Nanobody substitutions at the interface with RelE/StbE

The target was the mRNA interferase RelE/StbE from Hyphomicrobiales.

Target sequence: MKTVTYTSAALADLAKHRNRAAKIMDKVERYAADGLGNVKQLTGSPAKRLRVGDFRVIFEETATTITVSRIAPRGGIYD

Starting nanobody, numbered sequentially along the chain: QVQLQESGGGLVQAGGSLRLSCAASGNISRIRAVGWYRQAPGKEREFVAAISALSFTFYADSVKGRFTISRDNAKNTVYLQMNSLKPEDTAVYYCASADFDYWGQGTQVTVSS

Predicted complex (target, then binder):
Amino acid sequence: MKTVTYTSAALADLAKHRNRAAKIMDKVERYAADGLGNVKQLTGSPAKRLRVGDFRVIFEETATTITVSRIAPRGGIYD
Amino acid sequence: QVQLQESGGGLVQAGGSLRLSCAASGNISRIRAVGWYRQAPGKEREFVAAISALSFTFYADSVKGRFTISRDNAKNTVYLQMNSLKPEDTAVYYCASADFDYWGQGTQVTVSS
């Protein structure tokens, strides 16, 4: 299972959407464990996005880690 | 099928404490992310706190510093420790699984002044 870390920006984004925090965290952790989820690599970036309902989770991934950098509603630049 | 059972509610005076439990049962082997919510009569259900399977936590501003969410994986149970209770905390408290949209039946918390 990969180690999950949230940047201070990602924690602030989660705090804006507390009602969905449990679902967002669960989907990130399942991806870290099993590699399952709706993931795309962002164009021109090492970052990837995971779709969670109406939200996109922006992260970078190594062989052992996942670092979440932003969490944003759909329809933004991370679609 | 996952079943969630809340317990630990009751009547307490303002300033007091209660500990709520959310236990998973049925054919589930482990609780994952869980949220606590509450609903007072005539009001909409509101978020209280959440904990992930890896124990990341989030709180509503109204309870931050007074409530603590935790988990015991050996017991497949999530707890909500509620300190410094106020009459405004009076509500039915529900736990819900993040993935399956399951709700418990609720446990009544009544805080008297």

All structures and binding effects here were computed, and would need experiments to confirm them.

1. We begin with p.Ala53Asn/p.Ala98Tyr. In the binder's CDR2, Ala53 hydrogen-bonded through its backbone to target Glu29, while Ala98 in CDR3 lay against target Ala22 and Lys23. According to the prediction, the pair made the binder far worse at holding the target. No reliable complex emerged, perhaps because tyrosine could not fit where alanine had met the target's helix. The starting design remained the incumbent, our running best.

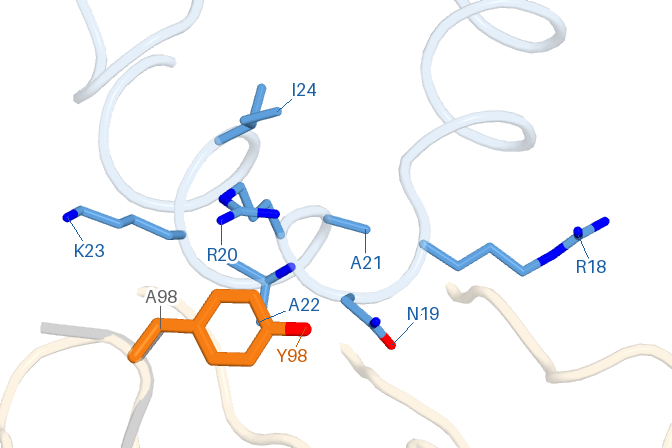
Here p.Ala98Tyr is laid onto the earlier pose near target Ala22 and Lys23, with the old side chain gray, the new one orange and target residues blue. The close-ups each come from a single predicted structure, whose polar contacts are dashed; the text follows the consensus of the predictions, so the two can differ.

2. Next came p.Val34Glu/p.Phe56Arg. Val34 in CDR1 grazed target Ala22, and Phe56 in CDR2 rested on target Tyr6. The thing to know about this mutant is that it greatly weakened the predicted interaction. It could not be placed with confidence and was dropped. Putting charges at two nonpolar positions may have been costly.

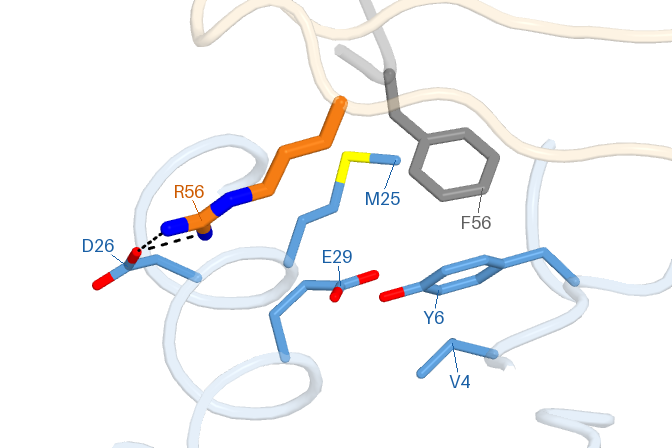
The p.Phe56Arg substitution is shown with target Val4, Tyr6 and Met25.

3. In p.Ala33Arg/p.Ser52Tyr/p.Phe58Leu/p.Tyr59Asp, the binder's Ala33 had sat against target Ala22 and Asp26, and Ser52 had touched target Met25 and hydrogen-bonded to Glu29. Phe58 had covered target Leu14, Ala15 and Ala21, while Tyr59 brushed Arg18. The computed outcome was a large loss of binding, and the incumbent stayed. There was no dependable pose to inspect, but crowding at the small positions 33 and 52 was plausible.

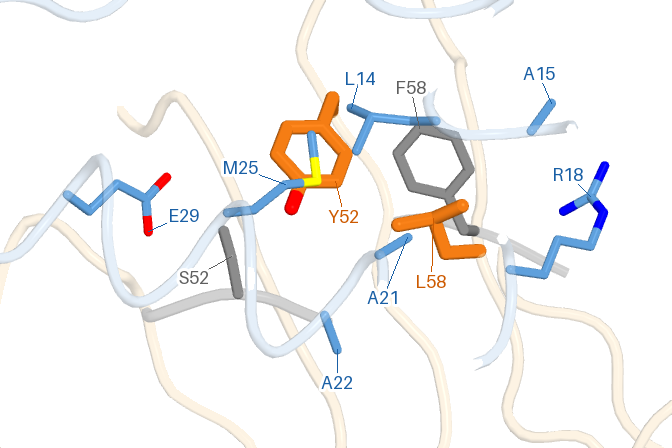
The p.Ser52Tyr/p.Phe58Leu substitutions appear with target Leu14, Ala21, Met25 and Glu29.

4. With p.Arg32Tyr/p.Tyr59Pro, we changed a CDR1 arginine that formed a salt bridge with target Asp26 but also pressed against the like-charged Arg30, along with the tyrosine beside target Arg18. When these were introduced, the predicted verdict for binding was impairment, so neither was kept. Tyr32 only skimmed Asp26, and Pro59 made no lasting contact. Binder Ala33 gained a backbone hydrogen bond to Asp26 and Phe58 reached Arg18, but these apparently did not offset the lost salt bridge or any strain from proline.

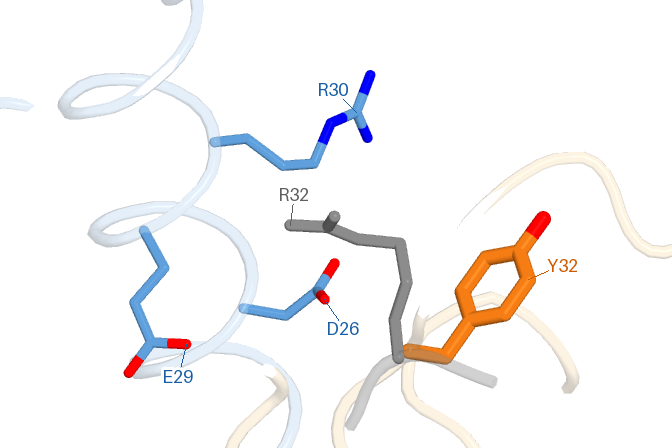
The p.Arg32Tyr substitution is drawn beside target Asp26, Glu29 and Arg30.

5. Consider p.Ser52His/p.Phe58Tyr, replacing the serine bonded to target Glu29 and the phenylalanine over target Leu14, Ala15 and Ala21. The pair worsened modelled binding sharply and was set aside. No convincing arrangement was found. Histidine may have been too large for the serine's place, or the added hydroxyl unwelcome on a nonpolar patch.

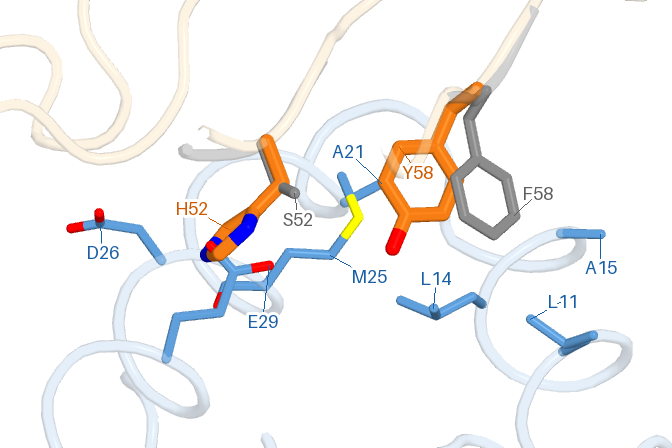
The p.Ser52His/p.Phe58Tyr mutant is overlaid on the earlier pose near target Leu14, Ala21, Met25 and Glu29.

6. The mutant p.Val34Leu/p.Ser52Tyr/p.Phe56Tyr/p.Phe58His altered the binder's contacts with target Ala22, with Met25 and Glu29, with Tyr6, and with the Leu14 patch, respectively. It showed greatly reduced predicted binding, leaving the incumbent in place. Again the pose was uncertain. A ring at position 52 was a recurring suspect, though both phenylalanines had also become more polar.

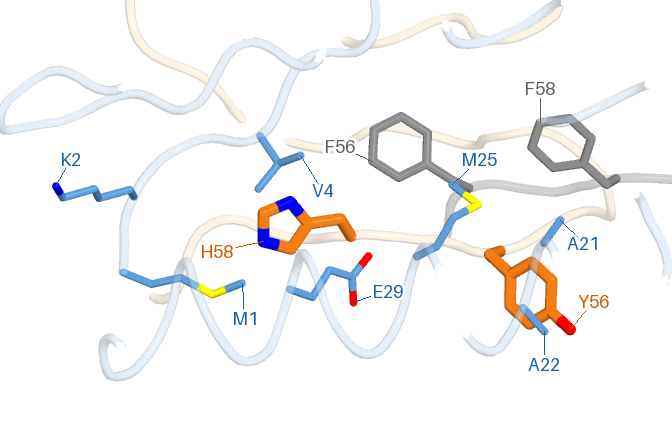
The p.Phe56Tyr/p.Phe58His substitutions are shown with target Val4, Ala21, Ala22 and Met25.

7. In CDR3 we had p.Asp99Gln/p.Phe100Glu. Asp99 lay near target Asp26, negative beside negative, and Phe100 had no consistent partner. According to the prediction, these substitutions made the binder better at holding the target, and the mutant became the incumbent. Gln99 lightly touched Asp26, Glu100 lightly touched target Lys23, and binder Asp101 gained a salt bridge to Lys23. Moving negative charge away from an acid and toward a lysine probably helped, although the two effects were not separated.

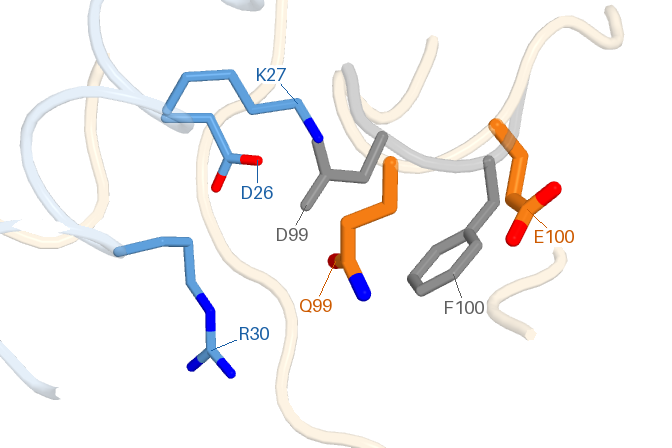
The p.Asp99Gln/p.Phe100Glu substitutions are drawn with target Asp26, Lys27 and Arg30.

8. Onto that incumbent went p.Arg32Tyr/p.Leu54Ala. Arg32 still paired with target Asp26, while Leu54 in CDR2 lay across target Met1, Val4 and Glu29 and made a backbone hydrogen bond to Glu29. The thing to know here is that the computed interaction weakened, and the mutant was discarded. Tyr32 spread over target Met1, Glu29, Arg30 and Ala33, but Ala54 scarcely reached Glu29. Binder Ala33 gained a backbone bond to Glu29 while Ser52 lost its own bond there. Removing leucine's nonpolar bulk may have loosened CDR2.

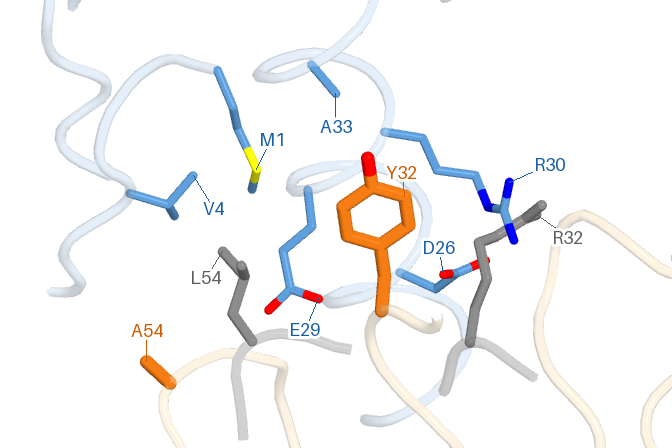
The p.Arg32Tyr/p.Leu54Ala substitutions appear with target Met1, Val4, Glu29 and Arg30.

9. In p.Val34Ile/p.Ala53Tyr, the old valine had been marginally in touch with target Ala22, and the alanine's backbone had bonded to target Glu29. The predicted outcome was a loss of binding, and the incumbent stood. Tyr53 kept the backbone bond, but Ile34 had no stable contact. Binder Phe58 picked up target Ala21, while Arg32 lost its salt bridge and Ala98 its contact with Asp26. The added bulk may have nudged the neighboring loops.

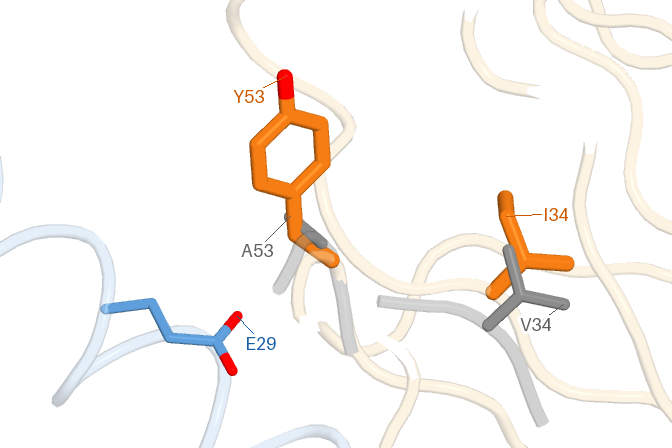
The p.Val34Ile/p.Ala53Tyr substitutions are shown with target Glu29.

10. Then came p.Arg32Tyr/p.Ala50Arg/p.Ser52Glu/p.Tyr59Arg. Arg32 had bridged to target Asp26, Ala50 in CDR2 had rested on target Ala22, Ser52 had bonded to Glu29, and Tyr59 had grazed Arg18. When this set was introduced, the modelled verdict was severe impairment, and it went no further. No trustworthy pose resulted. Glu52 could have repelled target Glu29, Arg59 could have repelled target Arg18, and Arg50 probably lacked room.

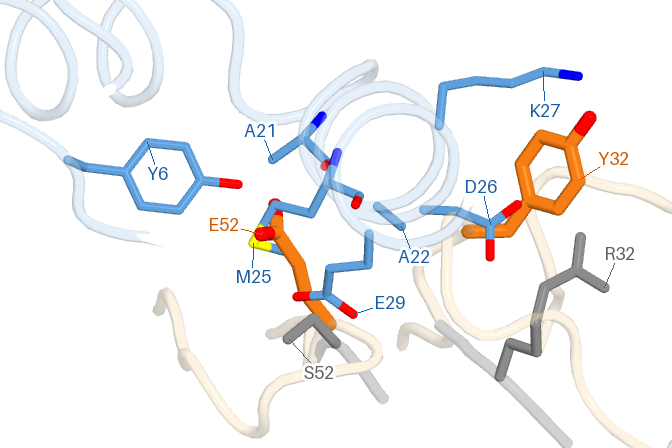
The p.Arg32Tyr/p.Ser52Glu substitutions are laid onto the earlier pose near target Met25, Asp26 and Glu29.

11. Consider p.Arg30Ser/p.Arg32Tyr/p.Phe58Val/p.Ala98Gly. The binder's Arg30, in CDR1, had no regular contact, and its Arg32 lay by target Asp26 and Arg30. Phe58 touched target Leu14 and Met25, and Ala98 touched Ala22, Lys23 and Asp26. This combination greatly improved predicted binding and became the incumbent. Ser30 brushed target Asp26 and Arg30. Tyr32 lay along target Asp26, Glu29, Arg30 and Ala33, and its backbone bonded to Asp26, as did that of binder Ala33. Val58 nestled among target Leu14, Arg18, Ala21 and Met25. Gly98 made a backbone-to-backbone hydrogen bond with Lys23, and Gln99 bonded to Asp26 and the Lys23 backbone, although Asp101 lost its salt bridge. Smaller side chains and less positive charge near target Arg30 may have allowed a closer approach. No single substitution could take the credit, and Tyr32 had also appeared in poorer mutants.

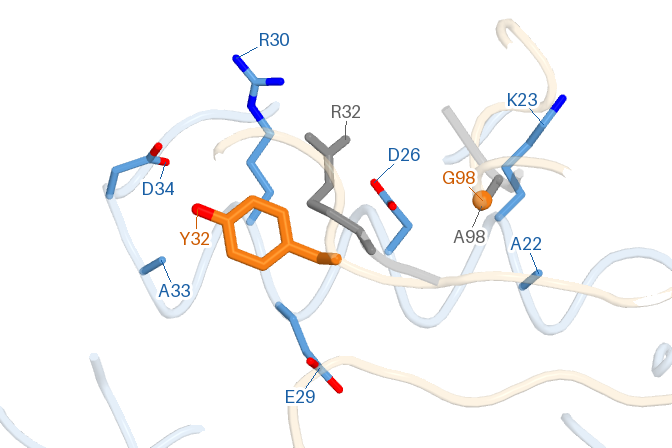
The p.Arg32Tyr/p.Ala98Gly substitutions are drawn with target Lys23, Asp26, Glu29 and Arg30.

12. From there, p.Tyr32Lys/p.Ser52Asp replaced the ring lying along the target's helix and the serine touching target Met25 and Glu29. The mutant showed much reduced computed binding and was not retained. Its placement was unresolved, but lysine near target Arg30 and aspartate near target Glu29 would each have risked repulsion.

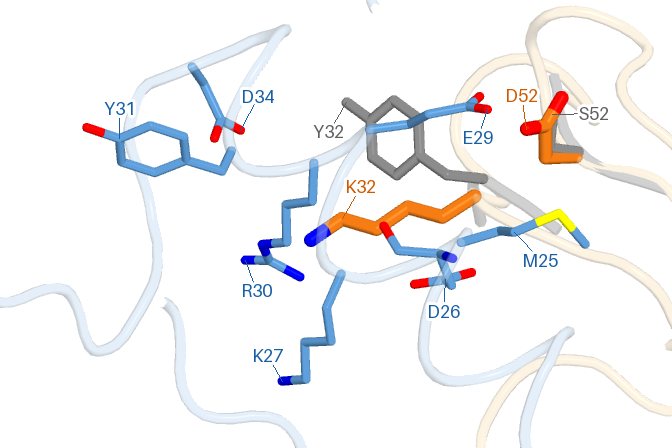
The p.Tyr32Lys/p.Ser52Asp mutant is overlaid on the earlier pose near target Asp26, Glu29 and Arg30.

13. In p.Tyr32Trp/p.Ser52Asn/p.Leu54Ile/p.Phe56Tyr, the old Tyr32, Ser52 and Leu54 had all met target Glu29, and Leu54 and Phe56 had together covered target Met1, Val4 and Tyr6. According to the prediction, the binder became far worse at holding the target, so the incumbent remained. No credible complex was obtained. Each substitution was chemically modest, which suggested that shape mattered closely somewhere in this group.

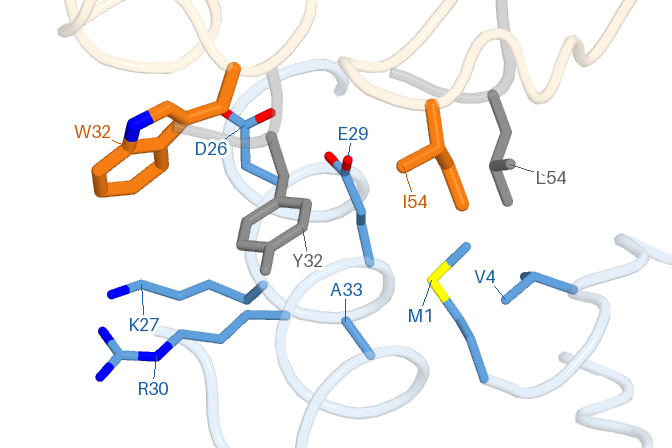
The p.Tyr32Trp/p.Leu54Ile substitutions appear with target Met1, Val4, Glu29 and Arg30.

14. We returned to CDR3 with p.Gln99Asp/p.Glu100Gly. Gln99 had bonded to target Lys23 and Asp26 and leaned on Lys27, and Glu100 now had a salt bridge to target Arg20. The thing to know about this pair is that it left the predicted interaction about the same, and the incumbent was kept. Asp99 again sat near the like-charged Asp26, and Gly100 had no persistent contact. The contacts did not explain this tolerance, but those side chains seemed dispensable in this background.

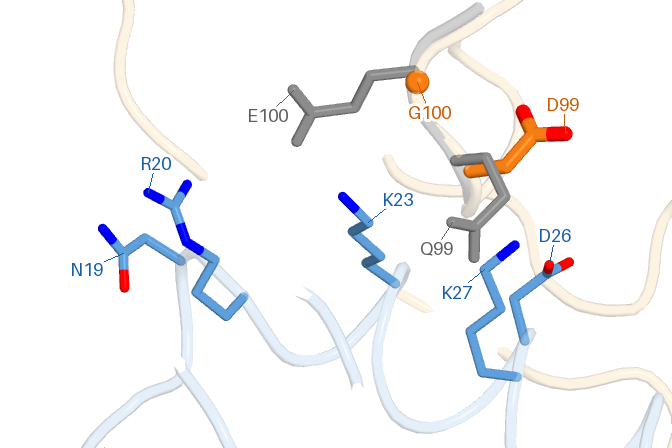
The p.Gln99Asp/p.Glu100Gly substitutions are shown with target Arg20, Lys23, Asp26 and Lys27.

15. In p.Gly35Val/p.Leu54Asn/p.Phe56Trp/p.Gly98His, Gly35 of CDR1 had just reached target Ala22. Leu54 and Phe56 had covered target Met1, Val4 and Tyr6, and Gly98 had bonded to the Lys23 backbone. The modelled outcome was a large loss of binding, and the mutant was dropped. The binder shifted, with Val35 on target Ala21 and Ala22, Asn54 bonded to Glu29, Trp56 on Thr3 and Val4, and His98 on Ala22 and Lys23. Binder Tyr37 and Arg45 found target Ala15, but Tyr32 lost Asp26 and Glu29. Filling both glycine positions may have pushed the binder out of place.

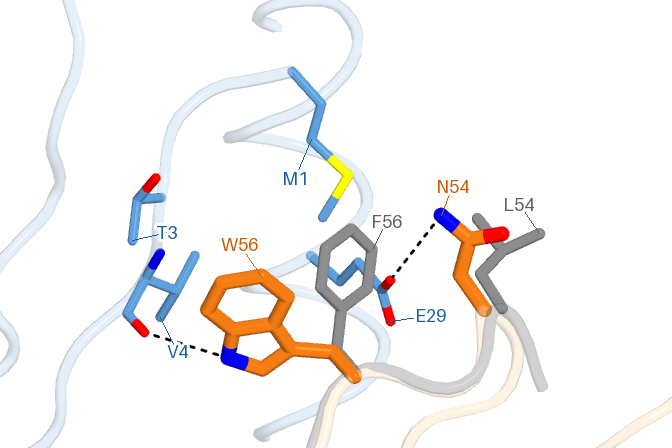
For p.Leu54Asn/p.Phe56Trp, the old binder is laid onto the new pose near target Met1, Thr3, Val4 and Glu29.

16. In p.Tyr59Phe/p.Gly98Asn, the tyrosine had made glancing contact with target Arg18, and the glycine had made its backbone bond with target Lys23. When these were introduced, the predicted verdict was severe impairment, and the incumbent held. Phe59 had no steady partner, while Asn98 touched Lys23 and hydrogen-bonded to target Asp26. The pose moved, binder Phe47 reached target Ala21, and Tyr32 lost its bond to Asp26 and its packing on Glu29 and Arg30. Since position 59 had contributed little contact, added bulk at 98 was the likelier cause.

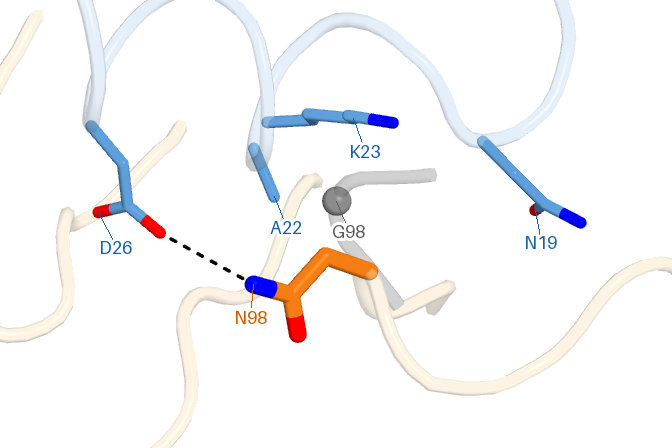
For p.Gly98Asn, the old binder is laid onto the new pose near target Ala22, Lys23 and Asp26.

The best design overall was mutant 11, carrying p.Arg30Ser/p.Arg32Tyr/p.Phe58Val/p.Ala98Gly/p.Asp99Gln/p.Phe100Glu. It was predicted to bind far better than the starting nanobody, with a confidently modelled interface.

Final sequence: QVQLQESGGGLVQAGGSLRLSCAASGNISSIYAVGWYRQAPGKEREFVAAISALSFTVYADSVKGRFTISRDNAKNTVYLQMNSLKPEDTAVYYCASGQEDYWGQGTQVTVSS

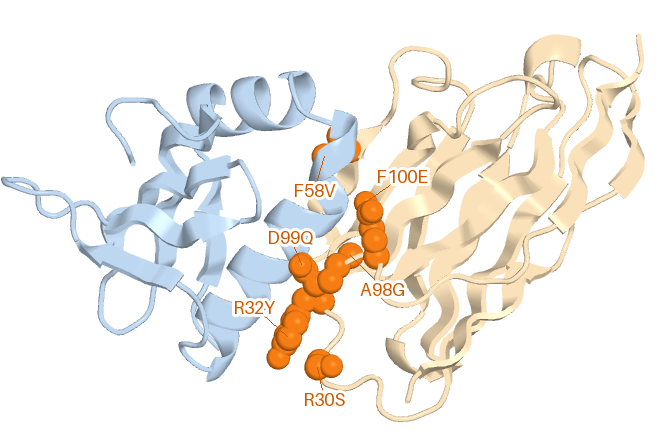
The whole final complex shows the target in pale blue, the binder in pale orange and the side chains that differ from the start as orange spheres.

So what did this target want? The predictions favored a close fit against its helix around Ala22 to Glu29, with small binder residues facing it: alanine at 33, 50 and 53, serine at 52 and glycine at 98. These left room for hydrogen bonds, many through the backbone, to target Lys23, Asp26 and Glu29. Around them, the favored design had Tyr32 along the helix, Leu54 and Phe56 over target Met1, Val4 and Tyr6, and a compact, nonpolar Val58 by target Leu14 and Met25. Framework Phe47 lay on target Arg18 and Asn19. At the edge, binder Asp61 and Glu100 paired with target Arg18 and Arg20, though Gln99 and Glu100 could be replaced together with little predicted effect.

The predictions argued against replacing Ser52, going beyond alanine's size at 98, or making positions 54 and 56 more polar. They also suggested avoiding acids beside target Glu29 and positive charges beside target Arg30. Because every mutant combined substitutions, each of these preferences remained an inference.